# A helical minibinder on a sel1 repeat family protein: a walk along the interface

Our target is a sel1 repeat family protein from Campylobacter concisus, possibly a single domain of it.

Target sequence: MALANFIQEELGDEVQSFAINNTLCNKKYAPGCYNVGWMIERTGGDIGEMMEYYERSCKLGYVGGCARAAWLYEGNFNENRYEQVKKDAKKAKQMRKKACELGDKQSC

Starting binder sequence: SDSELLQRFMEFFINATPEQLEEFADLFEGLTPEQREEVFDYVRENPDATLDDVIDFMIEVLN

Computed backbone of the complex, before any changes:
Amino acid sequence: MALANFIQEELGDEVQSFAINNTLCNKKYAPGCYNVGWMIERTGGDIGEMMEYYERSCKLGYVGGCARAAWLYEGNFNENRYEQVKKDAKKAKQMRKKACELGDKQSC
Amino acid sequence: SDSELLQRFMEFFINATPEQLEEFADLFEGLTPEQREEVFDYVRENPDATLDDVIDFMIEVLN
Repeated sequence: MALANFIQEELGDEVQSFAINNTLCNKKYAPGCYNVGWMIERTGGDIGEMMEYYERSCKLGYVGGCARAAWLYEGNFNENRYEQVKKDAKKAKQMRKKACELGDKQSC
Repeated sequence: SDSELLQRFMEFFINATPEQLEEFADLFEGLTPEQREEVFDYVRENPDATLDDVIDFMIEVLN
């Protein structure tokens, strides 16, 4: 896991963590993209941006991004905050297939 | 609030060029906790400040 996930209890650490992970994402480090998506999610940020980062993480080869995006596209959530994610079984299957190829047996 | 401030930094970073983002991260890492609070106060007091304005402010703080 990236160093930035270790530093999250104070506002300054969160600001720095976001900057670092987005920099890593821009450099094609897939877990960085996942971490940005997760930070957007847990702070209640824009759902569209959250989905873009998870999908980018998946495309770059991080299984966690694939599994999270697939879960969201499958509509398996009970929380109202995710209602803006339009269910898309086709995208979910593509992401589950990618996750399976990356080693996630539950996605197979 | 701290949540609103964090969201404002998130918007700065999502829209930033790679160069702006790296420069911010490098400068911010070098700030003490007290200097980081000065940056947060600056951002709170200046709702129209851009990321470049924040970067310039941090350079000033380090000088």

Everything I show you, structures and changes in binding alike, is computed; none of it has been measured.

## Helix 1 beside Glu49

Trial 1 begins on the binder's first helix, at Glu11. This residue sits close to Glu49 of the target, so two negative charges face each other. The mutation is lysine in place of Glu11, which turns the binder's charge from negative to positive.

Carrying lysine in place of Glu11, the binder forms an interaction with the target that is predicted to be far stronger than that of the parent sequence. In the model, Lys11 makes a salt bridge with the target's Glu49. The likely reason is simple electrostatics: a repulsion gives way to an attraction. Lys11 is carried forward, and the parent sequence now includes it.

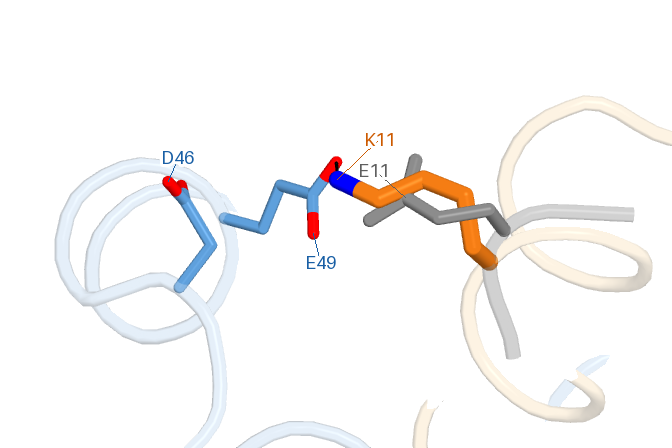
Close-up of lysine in place of Glu11, with the old side chain in gray, the new one in orange and the target's Asp46 and Glu49 in blue. Only one of the repeated predictions is pictured each time, with dashes for its possible hydrogen bonds; the text counts only contacts that most of the models share.

## Helices 2 and 3 against Gln8 and Gln16

For trial 2 we move to the binder's second helix. Glu29 lies at the margin of the interface, where it only just reaches the target's Gln16. The mutation is tyrosine in place of Glu29, trading a charged side chain for a large aromatic one.

The binder is changed by tyrosine in place of Glu29. What follows for binding is a large predicted impairment. Yet the new residue touches Gln16 as lightly as the old one did, and no other contact is seen to change. The contacts do not explain this result, so I leave the cause open. Glu29 stays.

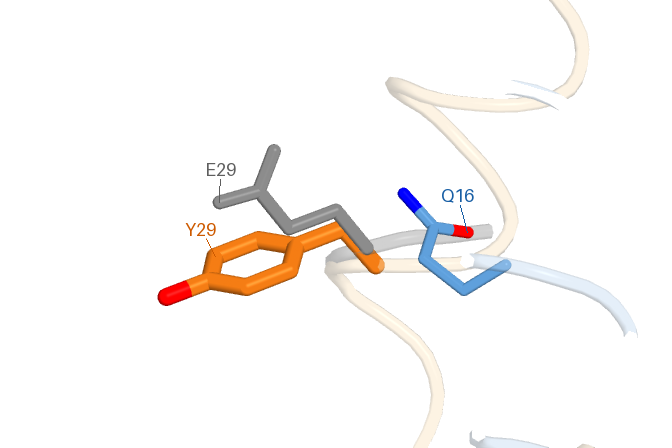
Close-up of tyrosine in place of Glu29, with the target's Gln16 drawn.

Trial 3 goes to the third helix, where the binder's Glu37 packs against Gln8 of the target. The mutation is glutamine in place of Glu37: nearly the same size and still polar, but without the charge.

Introduced into the binder, glutamine in place of Glu37 gives an affinity that is predicted to be conserved, about level with the parent sequence. Gln37 keeps the packing on the target's Gln8 and adds a hydrogen bond to it. That bond brings no visible gain, perhaps because a polar contact of this kind replaces others that both residues can make with water. The parent sequence keeps Glu37.

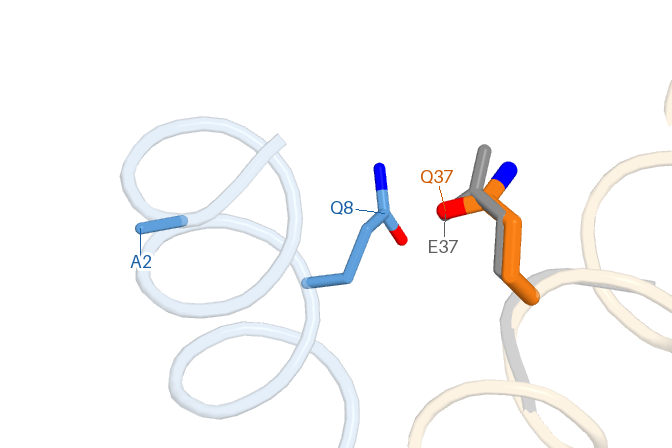
Close-up of glutamine in place of Glu37, with the target's Ala2 and Gln8 drawn.

In trial 4 we return to helix 2, to Ala25. Its backbone makes a hydrogen bond to Gln16 of the target, while its small side chain makes no listed contact. The mutation is glutamate in place of Ala25, which adds both length and a negative charge.

Carrying glutamate in place of Ala25, the binder forms an interaction with the target that is predicted to match that of the parent sequence. The backbone hydrogen bond to Gln16 remains. The longer side chain now packs on the target's Ala19 and Ile20 and hydrogen-bonds to Thr23. Elsewhere, the binder's Phe13 loses its backbone hydrogen bond to the target's Asn22. Gains and losses may roughly cancel, and a charged group is not an ideal partner for nonpolar Ala19 and Ile20. Ala25 stays for now.

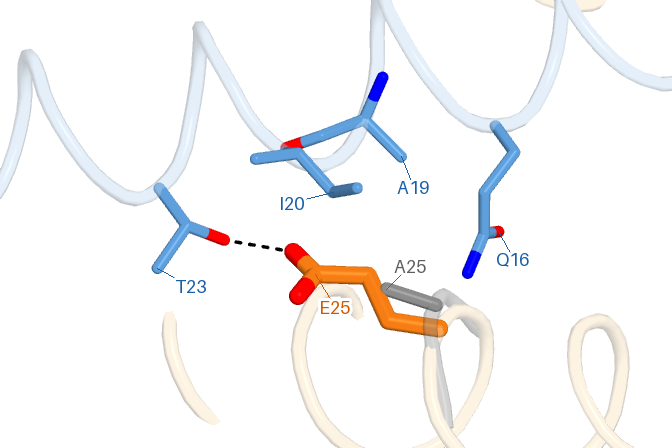
Close-up of glutamate in place of Ala25, with the target's Gln16, Ala19, Ile20 and Thr23 drawn.

Trial 5 stays on helix 2, at Phe28. This aromatic residue packs against Gly12, Val15 and Gln16 of the target. The mutation is threonine in place of Phe28, a much smaller side chain with a hydroxyl group.

The binder is changed by threonine in place of Phe28. What follows for binding is a large predicted impairment. The model no longer settles on a reliable placement of the binder, so there are no new contacts to interpret. A fair inference is that threonine is too small to replace the nonpolar surface that the phenylalanine ring buries here. Phe28 stays.

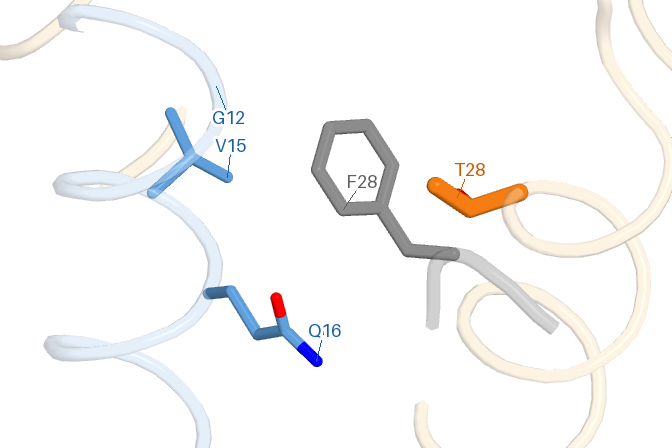
Close-up of threonine in place of Phe28, with the target's Gly12, Val15 and Gln16 drawn.

## Along Phe18, Ala19 and Ile20

Trial 6 takes us back to helix 1 and Met10, which packs on the target's Phe18 and Ile40, both nonpolar. The mutation is arginine in place of Met10: a long side chain again, but one that carries a positive charge.

Introduced into the binder, arginine in place of Met10 gives an affinity that is predicted to be severely compromised. Arg10 still packs on Phe18 and Ile40, but its surroundings change. The binder's Leu6 no longer packs on the target's Val15, Gln7 loses its hydrogen bond to the backbone of Thr43, and Phe13 loses its backbone hydrogen bond to Asn22. Phe24 does pick up packing on Ala19. The probable difficulty is a charge held against a greasy patch. Met10 stays.

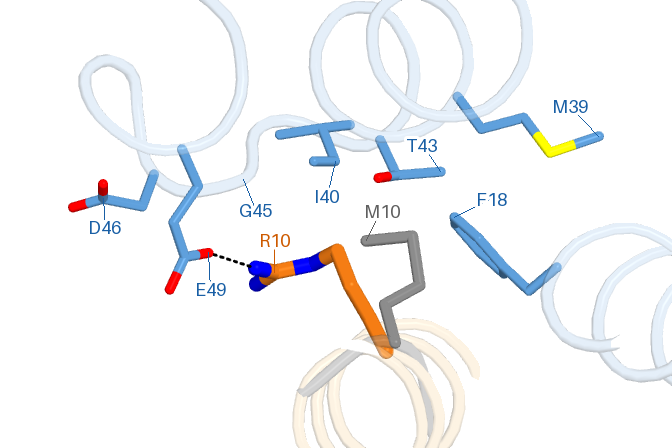
Close-up of arginine in place of Met10, with target residues including Phe18, Ile40, Thr43 and Glu49 drawn.

Trial 7 looks at Leu21 on helix 2. It packs on Ala19, Asn22 and Thr23 of the target. The mutation is tyrosine in place of Leu21, which brings in a ring and a hydroxyl group.

Carrying tyrosine in place of Leu21, the binder forms an interaction with the target that is predicted to be far weaker than that of the parent sequence. Once more the model gives no dependable arrangement of the two chains, so we cannot read off what Tyr21 would touch. Its greater bulk is a reasonable suspect, but only a suspect. Leu21 stays.

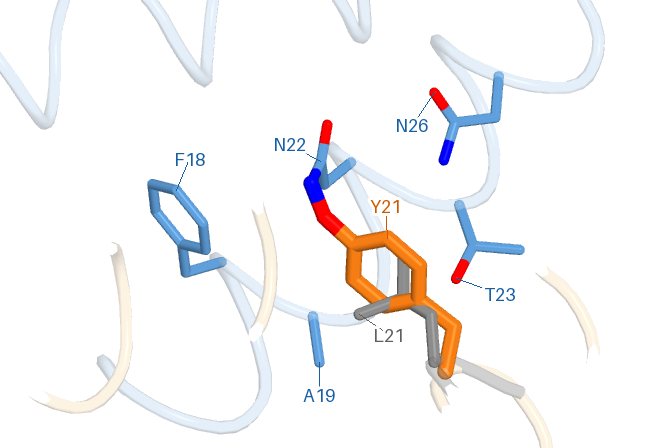
Close-up of tyrosine in place of Leu21, with the target's Phe18, Ala19, Asn22, Thr23 and Asn26 drawn.

Trial 8 revisits Ala25, whose backbone bonds to the target's Gln16 and whose side chain leaves Ala19 and Ile20 untouched. This time the mutation is isoleucine in place of Ala25: larger than alanine, and entirely nonpolar.

The binder is changed by isoleucine in place of Ala25. What follows for binding is a large predicted enhancement. Ile25 keeps the backbone hydrogen bond to Gln16, and its side chain packs on Ala19 and Ile20. Glutamate reached the same two residues without such a gain, so the likely advantage is a nonpolar side chain meeting nonpolar neighbors. Ile25 is carried forward, and the parent sequence now holds both Lys11 and Ile25.

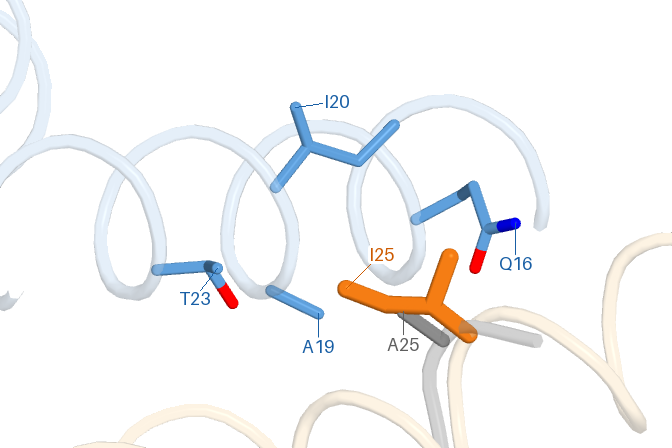
Close-up of isoleucine in place of Ala25, with the target's Gln16, Ala19, Ile20 and Thr23 drawn.

## From Gln8 and Leu11 across to Ala19

With Ile25 in place, trial 9 asks about helix 3 again. Glu37 still packs on the target's Gln8, and the mutation is once more glutamine in place of Glu37.

Introduced into the binder, glutamine in place of Glu37 gives an affinity that is predicted to be conserved, as it was before Ile25 arrived. Gln37 packs on Gln8, this time without the hydrogen bond we saw earlier. The result is the same with or without that bond, which suggests that neither it nor the charge on Glu37 matters much here. Glu37 stays.

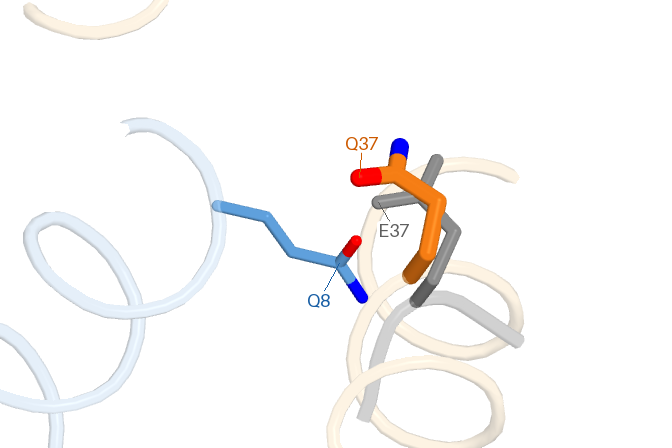
Close-up of glutamine in place of Glu37 in the sequence carrying Ile25, with the target's Gln8 drawn.

Trial 10 goes to the start of helix 1, where the binder's Asp2 packs on Leu11 of the target. The mutation is asparagine in place of Asp2, which removes a negative charge and hardly alters the size.

Carrying asparagine in place of Asp2, the binder forms an interaction with the target that is predicted to match that of the parent sequence. Asn2 packs on Leu11 just as Asp2 did. Since Leu11 is nonpolar and carries no charge, it probably has little use for the one that was removed. Asp2 stays.

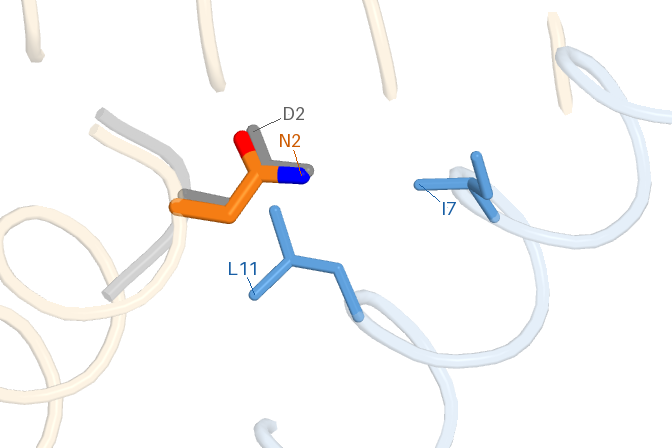
Close-up of asparagine in place of Asp2, with the target's Ile7 and Leu11 drawn.

Trial 11 returns to Leu21 on helix 2, which in the present parent sequence packs on the target's Ala19 alone. The mutation is tyrosine in place of Leu21, now tried beside Ile25.

The binder is changed by tyrosine in place of Leu21. What follows for binding is a large predicted impairment. Here the model does give us contacts: Tyr21 packs on Ala19 and Asn22 and hydrogen-bonds to Asn22. But the binder's Ile25 loses both its backbone hydrogen bond to Gln16 and its packing on Ile20. The larger side chain may well win its own contacts at its neighbor's expense. Leu21 stays.

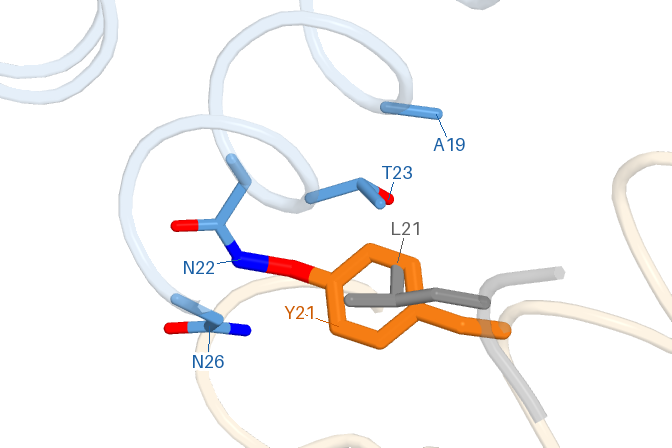
Close-up of tyrosine in place of Leu21 in the sequence carrying Ile25, with the target's Ala19, Asn22, Thr23 and Asn26 drawn.

In trial 12 we are on helix 1 at Leu5, which packs on the target's Leu11. The mutation is serine in place of Leu5, a small polar residue where a nonpolar one stood.

Introduced into the binder, serine in place of Leu5 gives an affinity that is predicted to be conserved. Ser5 makes only a faint contact with Leu11, and the binder's Asp2 stops packing there too. On paper that looks like a loss, yet the prediction hardly moves. Perhaps the packing at this spot contributes little to begin with. Leu5 stays.

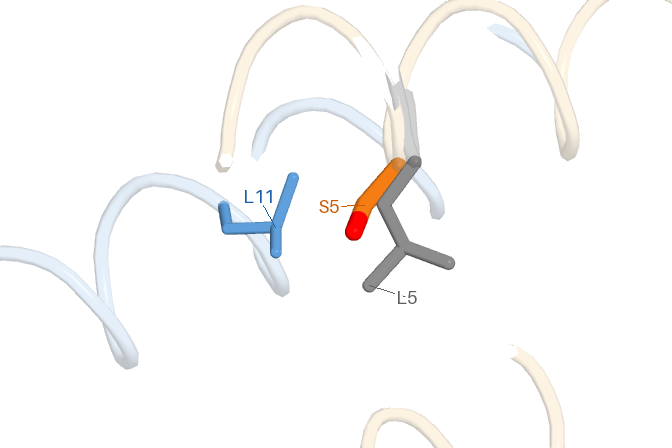
Close-up of serine in place of Leu5, with the target's Leu11 drawn.

Trial 13 is at Leu21 again, packing on the target's Ala19. The mutation is isoleucine in place of Leu21: the same atoms, branched differently.

Carrying isoleucine in place of Leu21, the binder forms an interaction with the target that is predicted to match that of the parent sequence. Ile21 packs on Ala19 and also on Asn22. Against that, Phe13 loses its backbone hydrogen bond to Asn22, and Phe28 no longer packs on Val15. With size and nonpolar character preserved, an even result is unsurprising. Leu21 stays.

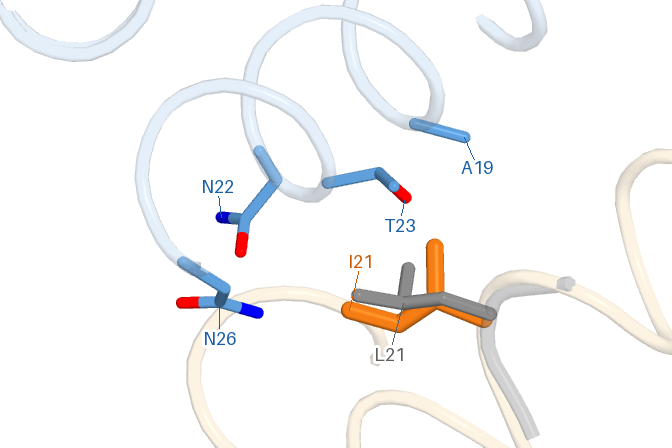
Close-up of isoleucine in place of Leu21, with the target's Ala19, Asn22, Thr23 and Asn26 drawn.

Trial 14 keeps us at Leu21 and its packing on Ala19. The mutation is glycine in place of Leu21, which takes the side chain away altogether.

The binder is changed by glycine in place of Leu21. What follows for binding is no net effect, according to the prediction. Gly21 loses the packing on Ala19 and merely brushes the target's Thr23. So the side chain can vanish without a predicted penalty, which suggests that leucine's own contact with the target is worth little here. Leu21 stays.

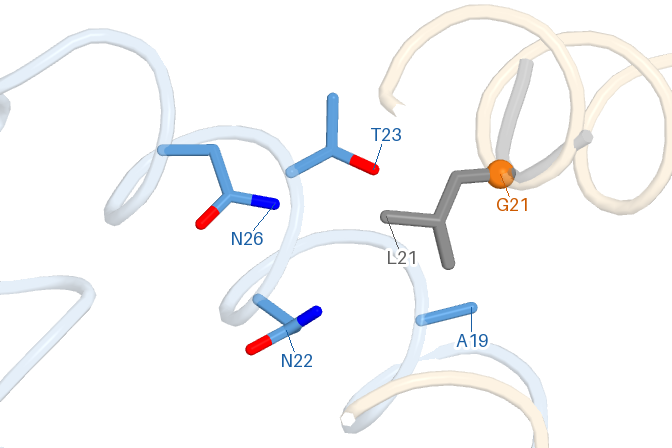
Close-up of glycine in place of Leu21, with the target's Ala19, Asn22, Thr23 and Asn26 drawn.

## Around Val15, Phe18 and Tyr53

Trial 15 moves to Ile14 on helix 1, which packs on the target's Phe18, Glu49 and Tyr53. The mutation is valine in place of Ile14, a side chain that is slightly shorter and otherwise much alike.

Introduced into the binder, valine in place of Ile14 gives an affinity that is predicted to be compromised, plainly though not drastically. Val14 still packs on Phe18 and Tyr53 but gives up Glu49. The shorter side chain probably fills the space less well. Ile14 stays.

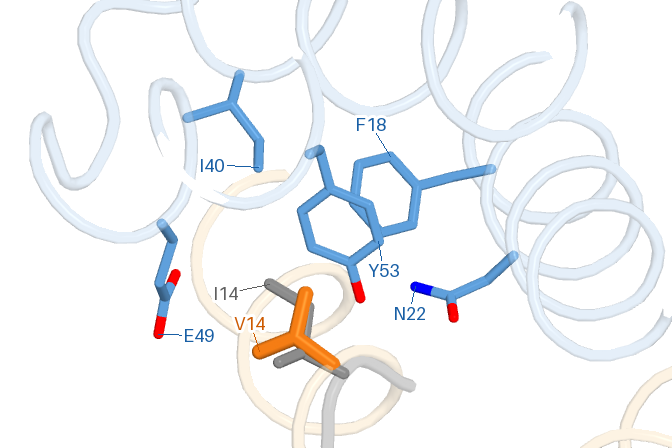
Close-up of valine in place of Ile14, with the target's Phe18, Asn22, Ile40, Glu49 and Tyr53 drawn.

Trial 16 takes up Phe9, also on helix 1, which packs on Val15 of the target. The mutation is glutamine in place of Phe9, putting a polar amide where an aromatic ring was.

Carrying glutamine in place of Phe9, the binder forms an interaction with the target that is predicted to be far weaker than that of the parent sequence. The model cannot place the binder with any certainty, so the new contacts stay unknown. The likely trouble is polarity, since an amide is a poor match for nonpolar Val15. Phe9 stays.

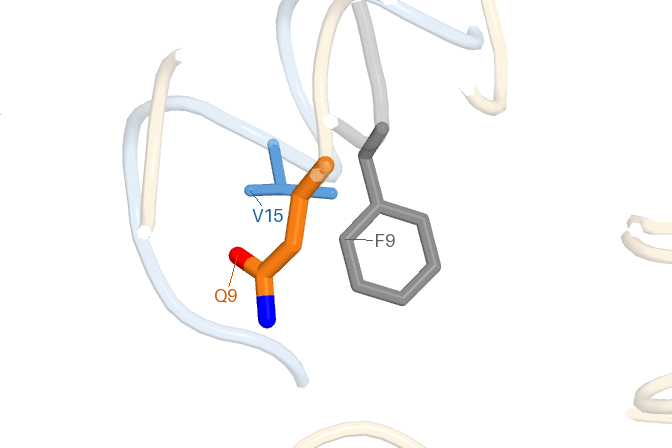
Close-up of glutamine in place of Phe9, with the target's Val15 drawn.

Trial 17 keeps the same position and the same neighbor, Val15. The mutation is methionine in place of Phe9: no ring, but still a long nonpolar side chain.

The binder is changed by methionine in place of Phe9. What follows for binding is no net effect, as the prediction has it. Met9 packs on Val15 as the phenylalanine did, and the binder's Phe40 now packs there as well. Set beside glutamine, this suggests that the position needs nonpolar character more than it needs an aromatic ring. Phe9 stays.

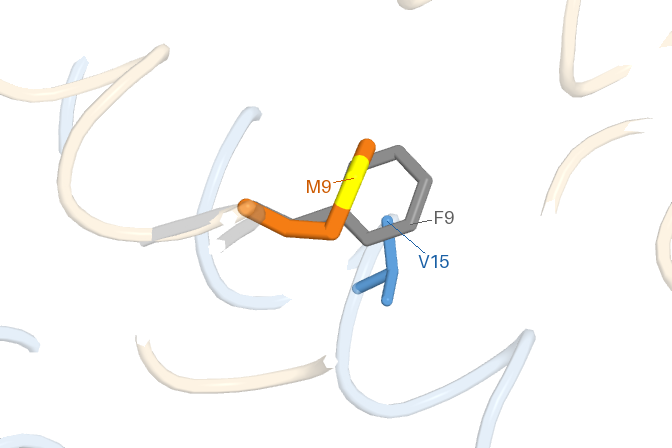
Close-up of methionine in place of Phe9, with the target's Val15 drawn.

## Back to Ala19, and out to Gln8

In trial 18 we meet Leu21 on helix 2 once more, still packing on the target's Ala19. The mutation is phenylalanine in place of Leu21, an aromatic ring without tyrosine's hydroxyl group.

Introduced into the binder, phenylalanine in place of Leu21 gives an affinity that is predicted to be severely compromised. Phe21 packs on Ala19, Asn22 and Thr23, and the binder's Met10 gains packing on Met39 and Thr43. Even so, Ile25 again loses its backbone hydrogen bond to Gln16 and its packing on Ile20, just as it did with tyrosine. Because both aromatics fare badly, the bulk of the ring is a likelier cause than the hydroxyl. Leu21 stays.

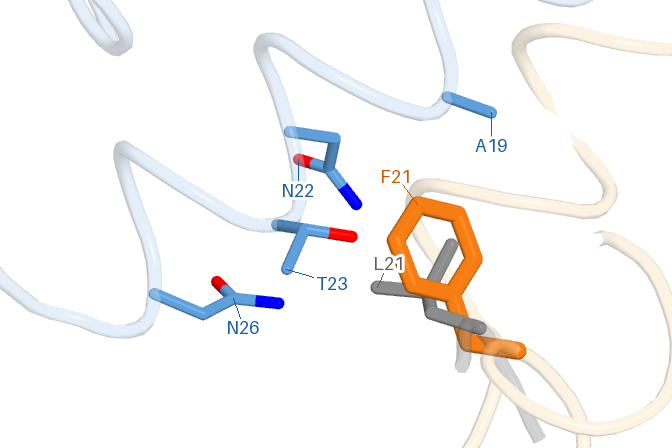
Close-up of phenylalanine in place of Leu21, with the target's Ala19, Asn22, Thr23 and Asn26 drawn.

Trial 19 brings us to Glu37 on helix 3, packing on the target's Gln8. The mutation is aspartate in place of Glu37, which keeps the charge on a shorter side chain.

Carrying aspartate in place of Glu37, the binder forms an interaction with the target that is predicted to match that of the parent sequence. Asp37 still packs on Gln8. Neither losing the charge, as with glutamine, nor shortening the side chain seems to matter much at this position. Glu37 stays.

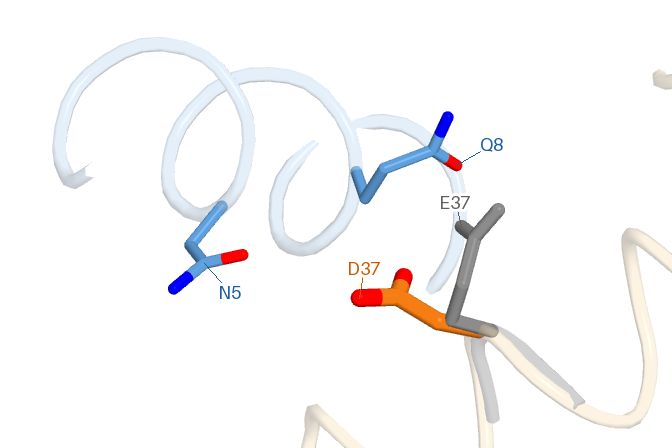
Close-up of aspartate in place of Glu37, with the target's Asn5 and Gln8 drawn.

## The whole complex

The best design overall is the starting sequence with two mutations, lysine in place of Glu11 and isoleucine in place of Ala25. Its binding is predicted to be far stronger than that of the starting design.

Final binder sequence: SDSELLQRFMKFFINATPEQLEEFIDLFEGLTPEQREEVFDYVRENPDATLDDVIDFMIEVLN

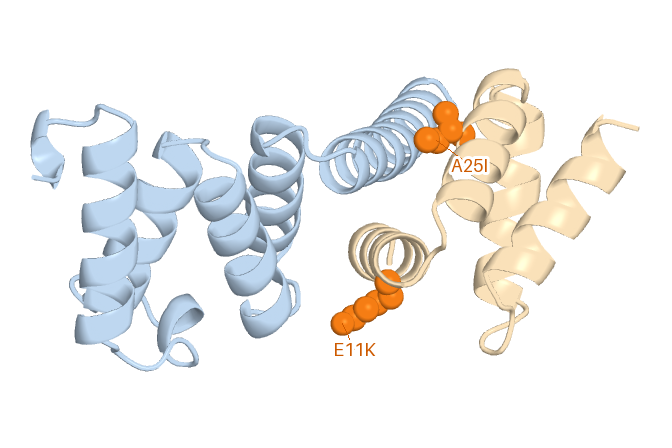
The whole final complex, with the target in pale blue, the binder in pale orange and the side chains that differ from the start as orange spheres.

## What this target wants from a binder

The predictions favor a nonpolar core with a well-placed positive charge beside it. At position 11, they favor lysine over glutamate. In the final model it forms salt bridges with the target's Asp46 and Glu49, so a negative charge is best avoided there.

At position 25, they favor a nonpolar side chain that reaches the target's Ala19 and Ile20. Isoleucine does this well, while glutamate touches the same residues and gains nothing over alanine.

The nonpolar positions of helices 1 and 2 carry much of the rest. Position 9, against Val15, accepts phenylalanine or methionine but not glutamine. Position 14 does better with isoleucine than with the shorter valine. Methionine at position 10 is favored over arginine, and phenylalanine at position 28 over threonine, though each of those rests on a single substitution.

Position 21 needs restraint more than contact. Leucine, isoleucine and even glycine come out about level, while tyrosine and phenylalanine are both predicted to cost a great deal. Avoid aromatic bulk there, especially where it might disturb Ile25. Tyrosine at position 29 is also disfavored, for reasons the contacts do not reveal.

Finally, the margins look forgiving. The predictions barely change with asparagine at position 2, serine at position 5, or glutamine or aspartate at position 37. An extra contact at the edge, even a hydrogen bond, is no promise of tighter binding. For this target, the predictions reward matching charge with opposite charge and nonpolar surface with nonpolar side chains of the right size.